Q: The target is an acetyltransferase (GNAT) domain protein from Archaea, and the binder is a minibinder of 82 residues. Which surface of the target does the binder cover?
Target sequence: MVGLLFDASSEENEIIPEDKPSFSVRRAKRSDMAAVREMIETLFPSGRSRQLPGDKYLVAERKGLPIGFCHYRMRGKICYIAGLGVLAHYREHGVGSHLMAEVLYDADRKGIQTTYLKVRALNSATKLYLQFGFFERRMGETLLLVRKRQN
Starting binder, the first parent sequence: EEYLSKSYDNIPLKEDKINEQIILDALLEQGIINSSEDLKKVTKRGDNFFFVEAETKDFAYDIIVFRFGDKIFILGRKRPLN

Backbone model:
Amino acid sequence: MVGLLFDASSEENEIIPEDKPSFSVRRAKRSDMAAVREMIETLFPSGRSRQLPGDKYLVAERKGLPIGFCHYRMRGKICYIAGLGVLAHYREHGVGSHLMAEVLYDADRKGIQTTYLKVRALNSATKLYLQFGFFERRMGETLLLVRKRQN
Amino acid sequence: EEYLSKSYDNIPLKEDKINEQIILDALLEQGIINSSEDLKKVTKRGDNFFFVEAETKDFAYDIIVFRFGDKIFILGRKRPLN
Repeated sequence: MVGLLFDASSEENEIIPEDKPSFSVRRAKRSDMAAVREMIETLFPSGRSRQLPGDKYLVAERKGLPIGFCHYRMRGKICYIAGLGVLAHYREHGVGSHLMAEVLYDADRKGIQTTYLKVRALNSATKLYLQFGFFERRMGETLLLVRKRQN
Repeated sequence: EEYLSKSYDNIPLKEDKINEQIILDALLEQGIINSSEDLKKVTKRGDNFFFVEAETKDFAYDIIVFRFGDKIFILGRKRPLN
């Protein structure tokens, strides 16, 4: 009788997964900007937006390590999200949704009426944007995602 | 100013949408507020996306409440009243 059908490793104590990884979202400090730029280059090697005067950055961090970012700017009543990204190892833990929530909160407090961003048509994060009330407009291979302030 | 980040994942949502009673219950259970009077303003910005202002005796709170999957997330900032 070959014992290959029985898993002898079942003697191992059950390891209870820890609660979901903790992280926080905050405004980027000047000292964060080297790490933020490195994340941008890793996540968007050919399509990153330039930094302009007055641009805002949020960082998501875990145990002091930046793991995600949002780059945005506000002009008049319009907010443009130039970039939003989460390092691959930390995806699917709500980091992107937390970054989006914080940007939309900041925009709302500033009287923003329209928030928009551009994504490639096959961007896997589209469900996140639709969940927060963005709607799509196709512009060739780029999707323009637009959110109007909701009352 | 103190950052708050909590999730509320063990209470089944019987409705598809967040409402003010759900928000109140979550804030009470998480210990952020002590009574219904502490909840000062709820601003709806989507079916599952809300901004909340709360005040206790010593602190003011600016809170974002949103649903992600089967969980409600409460993100907030606590500051002394002045």

A: It covers a helical face with charged edges. Target residues Ala101, Leu104 and Phe132 form a greasy patch, with Ser97, His98, Glu102, Tyr105 and Asp108 around it. Arg147 and Arg149 lie on one side, and the strand residues Ser24, Val25 and Arg26 on another. The binder answers mostly with its own strands, which carry several phenylalanines and Arg45. Every structure and every outcome discussed here is a computer prediction, not a laboratory measurement.

Q: Trial 1 changes phenylalanine 51 to alanine, on the binder's third strand. What happens?

A: It is predicted to destabilize the complex severely, so the parent sequence stays. Phe51 packs against the target's Tyr105 and Asp108. With alanine there, the model no longer places the binder with confidence. The likely reason is size: alanine is too small to replace an aromatic ring.

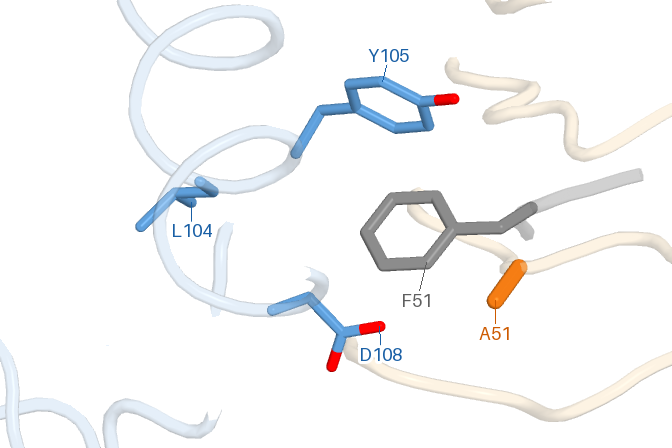
Phenylalanine 51 to alanine, old side chain gray and new one orange, near target residues Leu104, Tyr105 and Asp108 in blue. Throughout, dashed lines are the polar contacts of just the one model drawn; the discussion ignores those that don't recur across predictions.

Q: Trial 2 pairs arginine 45 to leucine, on strand 2, with arginine 67 to methionine, on strand 4. Does the complex tolerate that?

A: The predicted effect is strongly negative, and neither substitution is kept. In the parent sequence, Arg45 forms a salt bridge with the target's Asp108, and its side chain hydrogen-bonds to Asn151 and to the backbone of Gln150. Arg67 reaches Gln131 only through its own backbone. Leucine cannot form a salt bridge, which may explain much of the loss, but the pair was not separated.

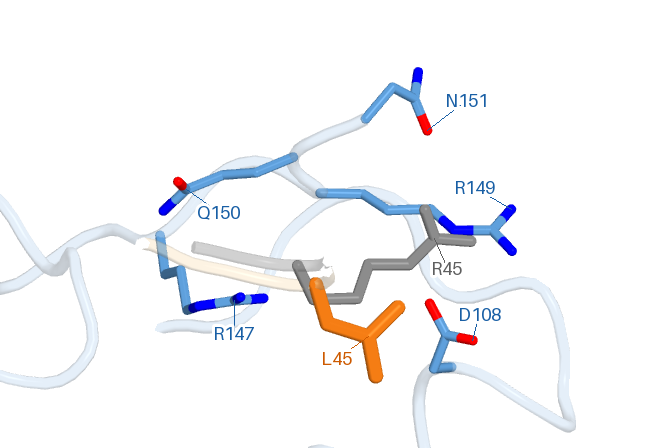
Arginine 45 to leucine, laid onto the earlier design's pose, near target residues Asp108, Arg147, Arg149, Gln150 and Asn151.

Q: Trial 3 shortens two side chains on strand 4: phenylalanine 66 to valine and phenylalanine 68 to valine. How does it fare?

A: Together they are expected to hurt binding badly, and the parent sequence is unchanged. Phe66 packs against Ser97, His98, Ala101 and Phe132 of the target; Val66 keeps only Phe132. Phe68 sits on Gly94 and Ser97, whereas Val68 makes only marginal contact, and the binder shifts. Valine is probably too small to fill the space of either ring.

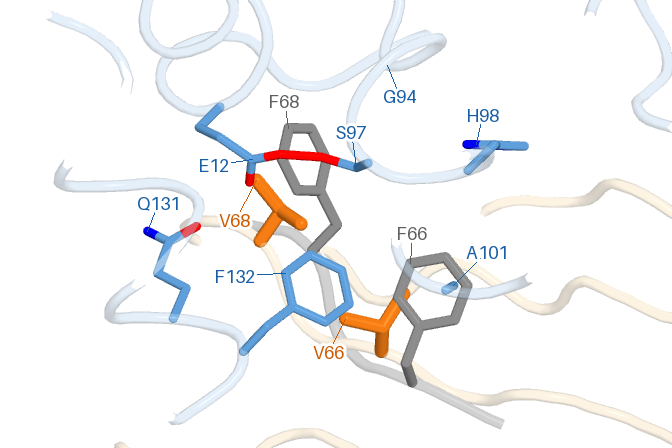
Phenylalanines 66 and 68 to valine, near target residues Gly94, Ser97, His98, Ala101, Gln131 and Phe132.

Q: Trial 4 combines lysine 6 to glutamine, on strand 1, with leucine 75 to valine, on strand 5. What is the prediction?

A: The pair is predicted to stabilize the complex, and both substitutions enter the parent sequence. The direct contacts say little about why. Residue 6 has no steady partner on the target before or after, and residue 75 rests on His98 either way. The binder does settle slightly differently, bringing Tyr3 against the target's Arg26 and Phe68 against Glu92. Which substitution deserves the credit is unknown.

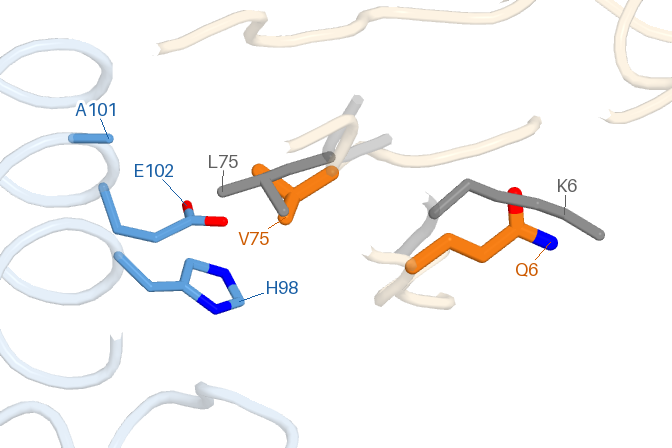
Leucine 75 to valine and lysine 6 to glutamine, near target residues His98, Ala101 and Glu102.

Q: Trial 5 makes a single change, isoleucine 72 to leucine, on strand 5. Does it matter?

A: It is expected to help, and Leu72 joins the parent sequence. Neither side chain has a steady contact with the target, so any benefit must be indirect. The binder shifts again: Leu4 now packs on the target's Arg26, while Ser5 pairs backbone to backbone with Val25 and hydrogen-bonds to His98. Tyr3 gives up its packing on Arg26. The contacts don't show how residue 72 brings this about.

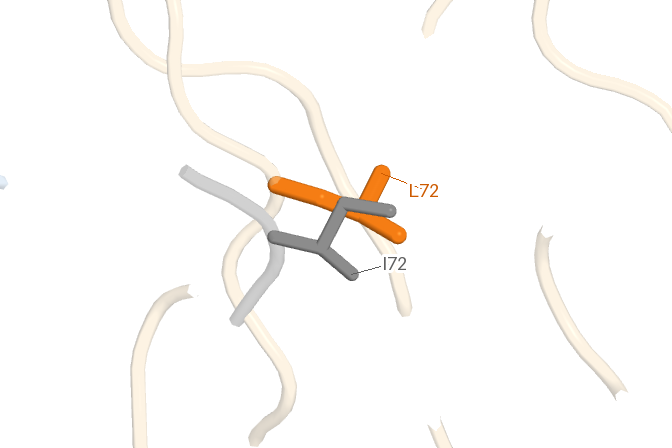
Isoleucine 72 to leucine, with no target residue close enough to be drawn.

Q: Trial 6 takes phenylalanine 66 to methionine and phenylalanine 73 to tyrosine, on strands 4 and 5. What follows?

A: A large loss is predicted, and neither is adopted. Phe66 covers Ser97, His98, Ala101 and Phe132, and Phe73 in this parent sequence lies against His93 and Gly94. The model finds no reliable placement for the double variant. Methionine is greasy but not aromatic, and tyrosine adds a polar hydroxyl; either could be at fault.

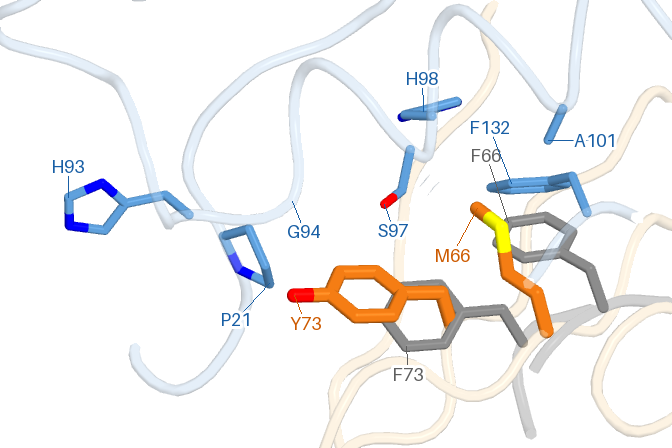
Phenylalanine 66 to methionine and phenylalanine 73 to tyrosine, near target residues His93, Gly94, Ser97, His98, Ala101 and Phe132.

Q: Trial 7 sets glutamic acid 2 to aspartic acid, in the N-terminal loop, alongside phenylalanine 51 to glutamine. Is that tolerated?

A: No: the pair is predicted to destabilize the complex severely, and the parent sequence stands. Glu2 only grazes the target's Arg26, while Phe51 packs on Tyr105 and Asp108. Confidence in the binding pose disappears. Glutamine's polar, non-aromatic side chain is probably a poor stand-in for the ring, though Asp2 was present too.

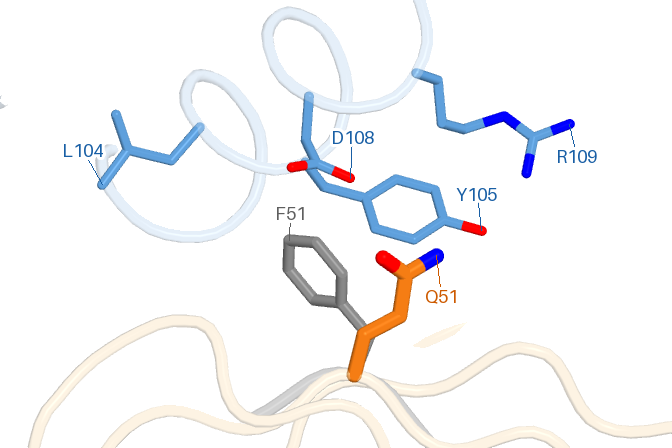
Phenylalanine 51 to glutamine, laid onto the earlier design's pose, near target residues Leu104, Tyr105, Asp108 and Arg109.

Q: Trial 8 joins glutamine 6 to valine with arginine 45 to tyrosine. Where does that lead?

A: The predicted effect is strongly negative, so both are dropped. Gln6 now touches the target's Ser24. Arg45 has its salt bridge with Asp108 and a side-chain hydrogen bond to the backbone of Gln150, despite the like charge of Arg149 nearby. The variant has no dependable pose. Tyrosine lacks arginine's positive charge, a plausible reason, though Val6 may contribute.

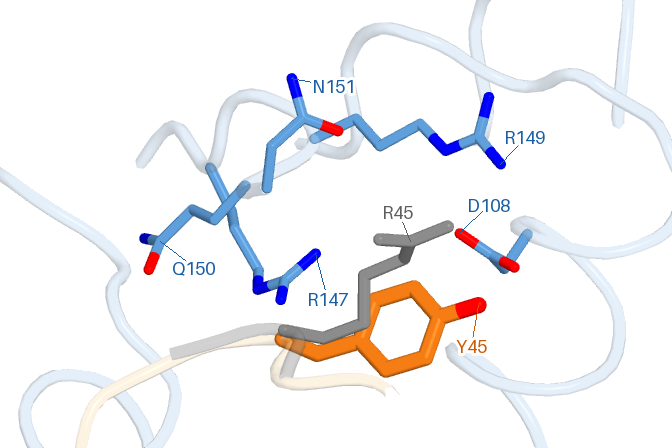
Arginine 45 to tyrosine, laid onto the earlier design's pose, near target residues Asp108, Arg147, Arg149, Gln150 and Asn151.

Q: Trial 9 brings in phenylalanine 51 to lysine and aspartic acid 62 to tyrosine, on strands 3 and 4. What does the model say?

A: It expects serious harm, and the parent sequence is kept. Phe51 packs on Tyr105 and Asp108; Asp62 makes only slight contact with Tyr105. Neither new residue is placed with confidence. Lysine's charge, even with the acidic Asp108 close by, apparently does not make up for the missing ring, although Tyr62 could share the blame.

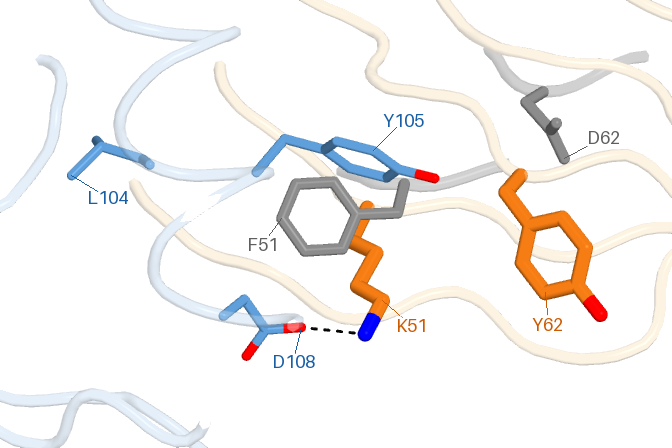
Phenylalanine 51 to lysine and aspartic acid 62 to tyrosine, near target residues Leu104, Tyr105 and Asp108.

Q: Trial 10 tests tyrosine 3 to phenylalanine, in the N-terminal loop, with arginine 45 to tyrosine. Any better?

A: Again the complex is predicted to be far less stable, and nothing is carried forward. Tyr3 has only light contact with Ser24, Val25 and Arg26, whereas Arg45 holds Asp108 by a salt bridge. The interface can no longer be modelled with confidence. Loss of arginine's charge is the likelier cause, since tyrosine and phenylalanine differ by just one hydroxyl.

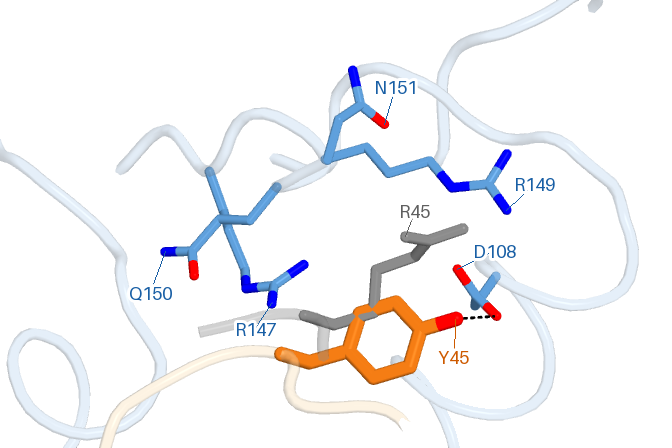
Arginine 45 to tyrosine, near target residues Asp108, Arg147, Arg149, Gln150 and Asn151.

Q: Trial 11 changes arginine 45 to isoleucine and arginine 77 to glutamic acid, on strands 2 and 5. What is the outcome?

A: Together they are expected to hurt a great deal, and the parent sequence remains. Arg45 has the contacts already described, while Arg77 has no steady partner here. The variant gives no trustworthy pose. Isoleucine cannot pair with Asp108, and Glu77 reverses a charge on a surface that includes the acidic Glu102. The two effects cannot be told apart.

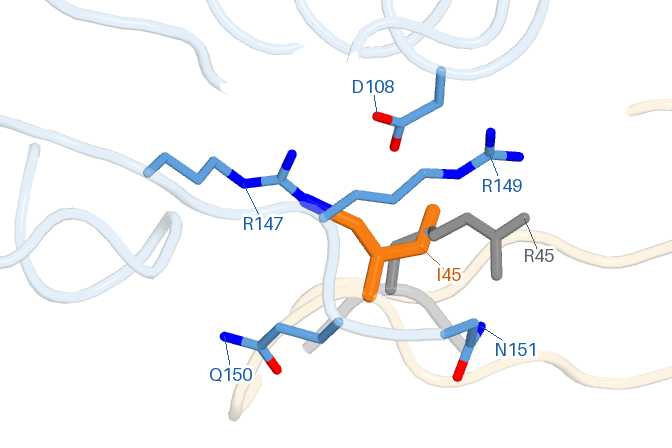
Arginine 45 to isoleucine, near target residues Asp108, Arg147, Arg149, Gln150 and Asn151.

Q: Trial 12 is phenylalanine 49 to arginine alone, on strand 3. How does it do?

A: It is predicted to destabilize the complex severely, and Phe49 stays. That ring packs on Ala101, Leu104, Phe132 and Arg147 of the target. The arginine variant has no confident placement. A positive charge is a poor match for a greasy patch, and Arg147 nearby carries the same charge.

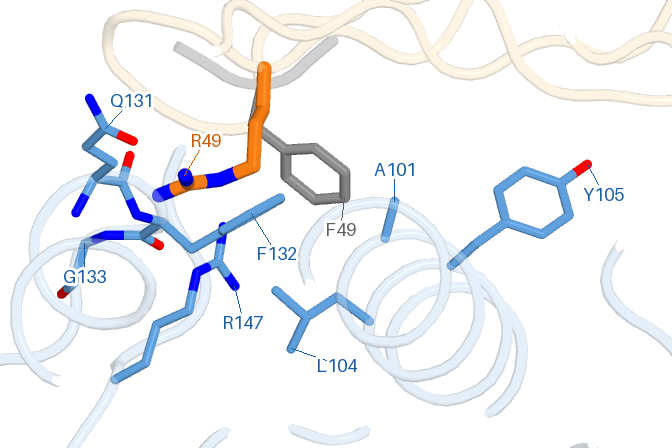
Phenylalanine 49 to arginine, laid onto the earlier design's pose, near target residues Ala101, Leu104, Phe132 and Arg147.

Q: Trial 13 uses glutamine 6 to threonine and phenylalanine 51 to glycine. What changes?

A: The prediction is a heavy loss, and both are rejected. Gly51 scarcely reaches Tyr105, and Thr6 trades Ser24 for a faint contact with Pro21. The binder moves, gaining a salt bridge from Asp62 to Arg109 and packing of Phe73 on Phe23, but losing the backbone pairing of Ser5 with Val25. The new contacts evidently don't compensate, perhaps because glycine has no side chain to pack.

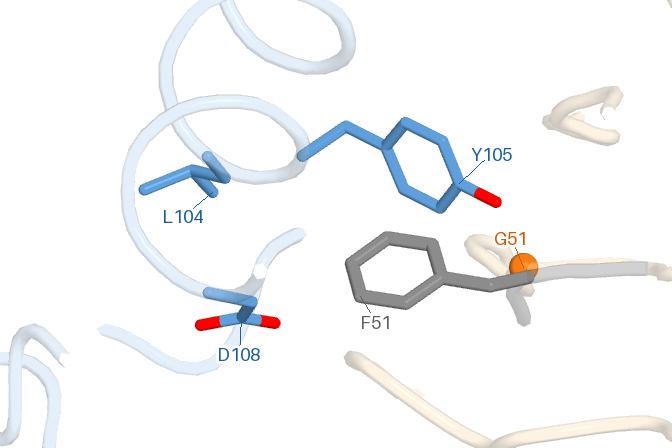
Phenylalanine 51 to glycine, near target residues Leu104, Tyr105 and Asp108.

Q: Trial 14 places methionine at phenylalanine 73 and valine at arginine 77, both on strand 5. Does the interface survive?

A: Not in its earlier form: the predicted effect is strongly negative, and the parent sequence is retained. Phe73 leaves His93 and Gly94, and Met73 only skims Gln131. Val77 packs on Gly94, where Arg77 had no steady contact. The whole pose is different, so the contacts cannot say which substitution is responsible.

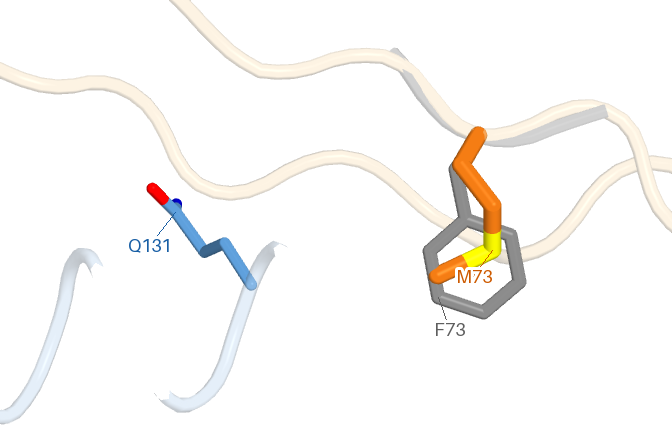
Phenylalanine 73 to methionine, with the old binder laid onto the new pose, near target residue Gln131.

Q: Trial 15 alters the first strand and the loop before it: leucine 4 to lysine and serine 7 to glutamine. What is predicted?

A: The pair is predicted to stabilize the complex, and both substitutions join the parent sequence. Lys4 forms a salt bridge with the target's Glu61, though it also sits near the like charge of Arg26. Ser7 gives up its hydrogen bonds to Phe23, and Gln7 packs on that residue instead. Elsewhere, Ser5 packs on Val25 and Glu102, and Arg77 gains a salt bridge with Glu102. The added charge pairing may help, but the two substitutions were not separated.

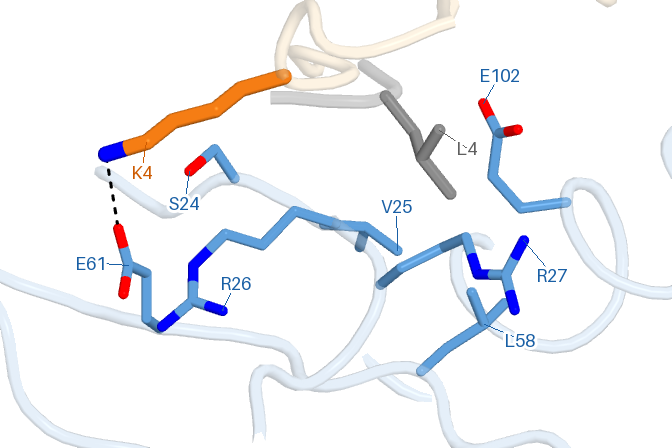
Leucine 4 to lysine, near target residues Ser24, Arg26, Arg27, Glu61 and Glu102.

Q: Trial 16 introduces phenylalanine 68 to glutamic acid and valine 75 to glutamine. Do more polar side chains suit this region?

A: Apparently not: the pair is expected to hurt, though less drastically than many others, and the parent sequence holds. Phe68 packs on Ser97, Leu128 and Gln131, while Glu68 offers a hydrogen bond to Ser97. Gln75 still packs on His98 and adds hydrogen bonds to His98 and Glu102. Ser5 loses its bond to His98, and Phe49 its packing on Arg147. The new polar contacts may not repay the lost greasy packing.

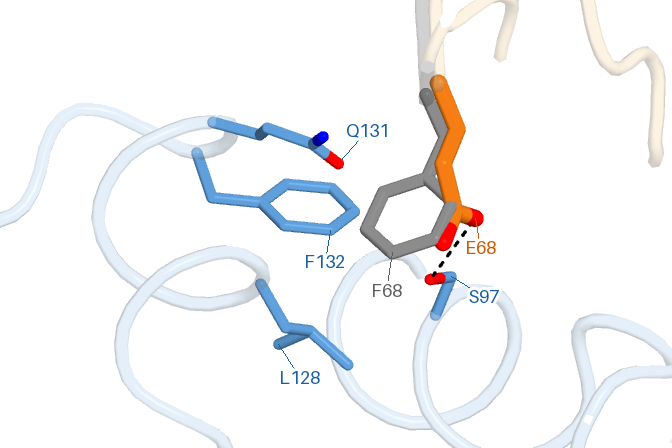
Phenylalanine 68 to glutamic acid, near target residues Ser97, Leu128, Gln131 and Phe132.

Q: Trial 17 puts tyrosine at two places, lysine 4 to tyrosine and phenylalanine 51 to tyrosine. What results?

A: The complex is predicted to be less stable, and neither tyrosine is kept. Tyr51 still packs on Tyr105 and Asp108, and even gains hydrogen bonds to Asp108 and the backbone of Leu104. Tyr4 keeps Ser24 but loses the salt bridge with Glu61, while Arg45 no longer packs on Asp108. The missing charge at position 4 is one possible reason.

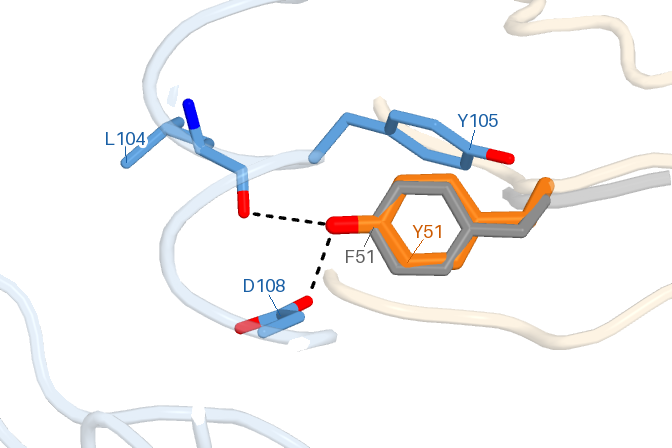
Phenylalanine 51 to tyrosine, near target residues Leu104, Tyr105 and Asp108.

Q: Trial 18 tries lysine 4 to alanine with phenylalanine 51 to histidine. Which way does it go?

A: Neither way: the predicted effect is neutral, and the parent sequence is left as it was. His51 keeps the packing on Tyr105 and Asp108, as an aromatic ring plausibly can. Ala4 loses the salt bridge with Glu61 and only brushes Val25 and Arg26. New contacts appear, including a salt bridge from Asp9 to the target's Lys20, and may offset that loss.

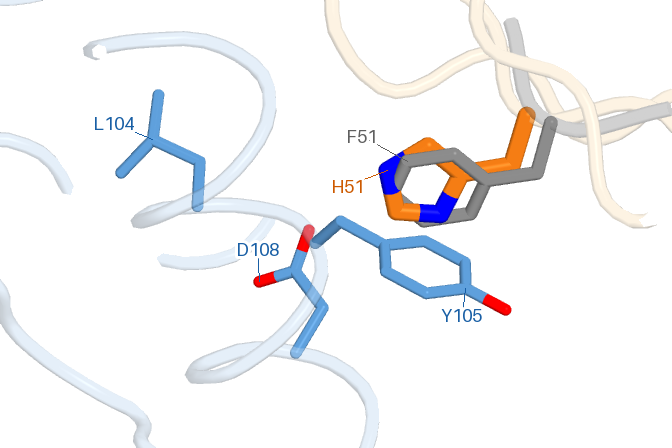
Phenylalanine 51 to histidine, near target residues Leu104, Tyr105 and Asp108.

Q: Which sequence is the overall best, and how does it compare with the start?

A: It is the parent sequence from trial 15, with lysine 4, glutamine 6, glutamine 7, leucine 72 and valine 75. It is predicted to bind far better than the starting design, with a confidently modelled interface.
Final binder: EEYKSQQYDNIPLKEDKINEQIILDALLEQGIINSSEDLKKVTKRGDNFFFVEAETKDFAYDIIVFRFGDKLFIVGRKRPLN

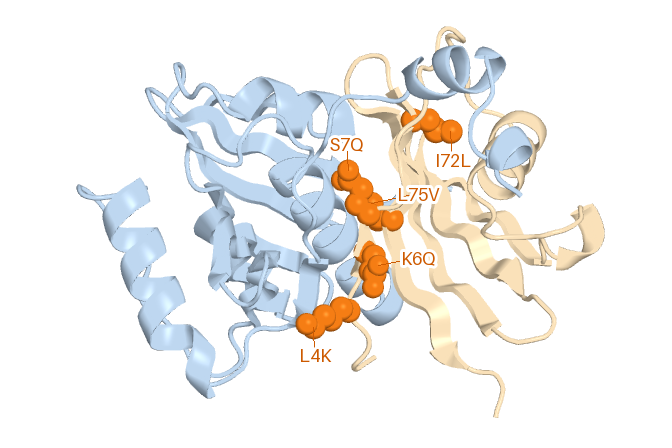
The whole final complex, target pale blue and binder pale orange, with the side chains that differ from the start as orange spheres.

Q: What, then, does this target want from a binder?

A: The predictions favor an aromatic core with charges at its edges. Position 49 needs a greasy ring over Ala101, Leu104 and Phe132; arginine alone there is predicted to be ruinous. Position 51 needs a ring beside Tyr105 and Asp108. Alanine alone fails badly, as do the glutamine, lysine and glycine variants, each tested with a partner. Histidine appears tolerable, while tyrosine came out worse in company with Tyr4.

Phenylalanine is also the safest choice at 66, 68 and 73, though replacements there were always tested in pairs. Position 45 favors arginine, facing Asp108: leucine, isoleucine and tyrosine all coincide with large predicted losses, but never alone. At position 4, lysine can reach Glu61, yet the neutral result with alanine leaves its importance open. Valine suits position 75, against His98, and leucine at 72 helps without touching the target.

What to avoid is shrinking the core rings, placing charge in the greasy patch, or removing the positive charge at 45. New hydrogen bonds are no guarantee of improvement when packing or a salt bridge is lost in exchange.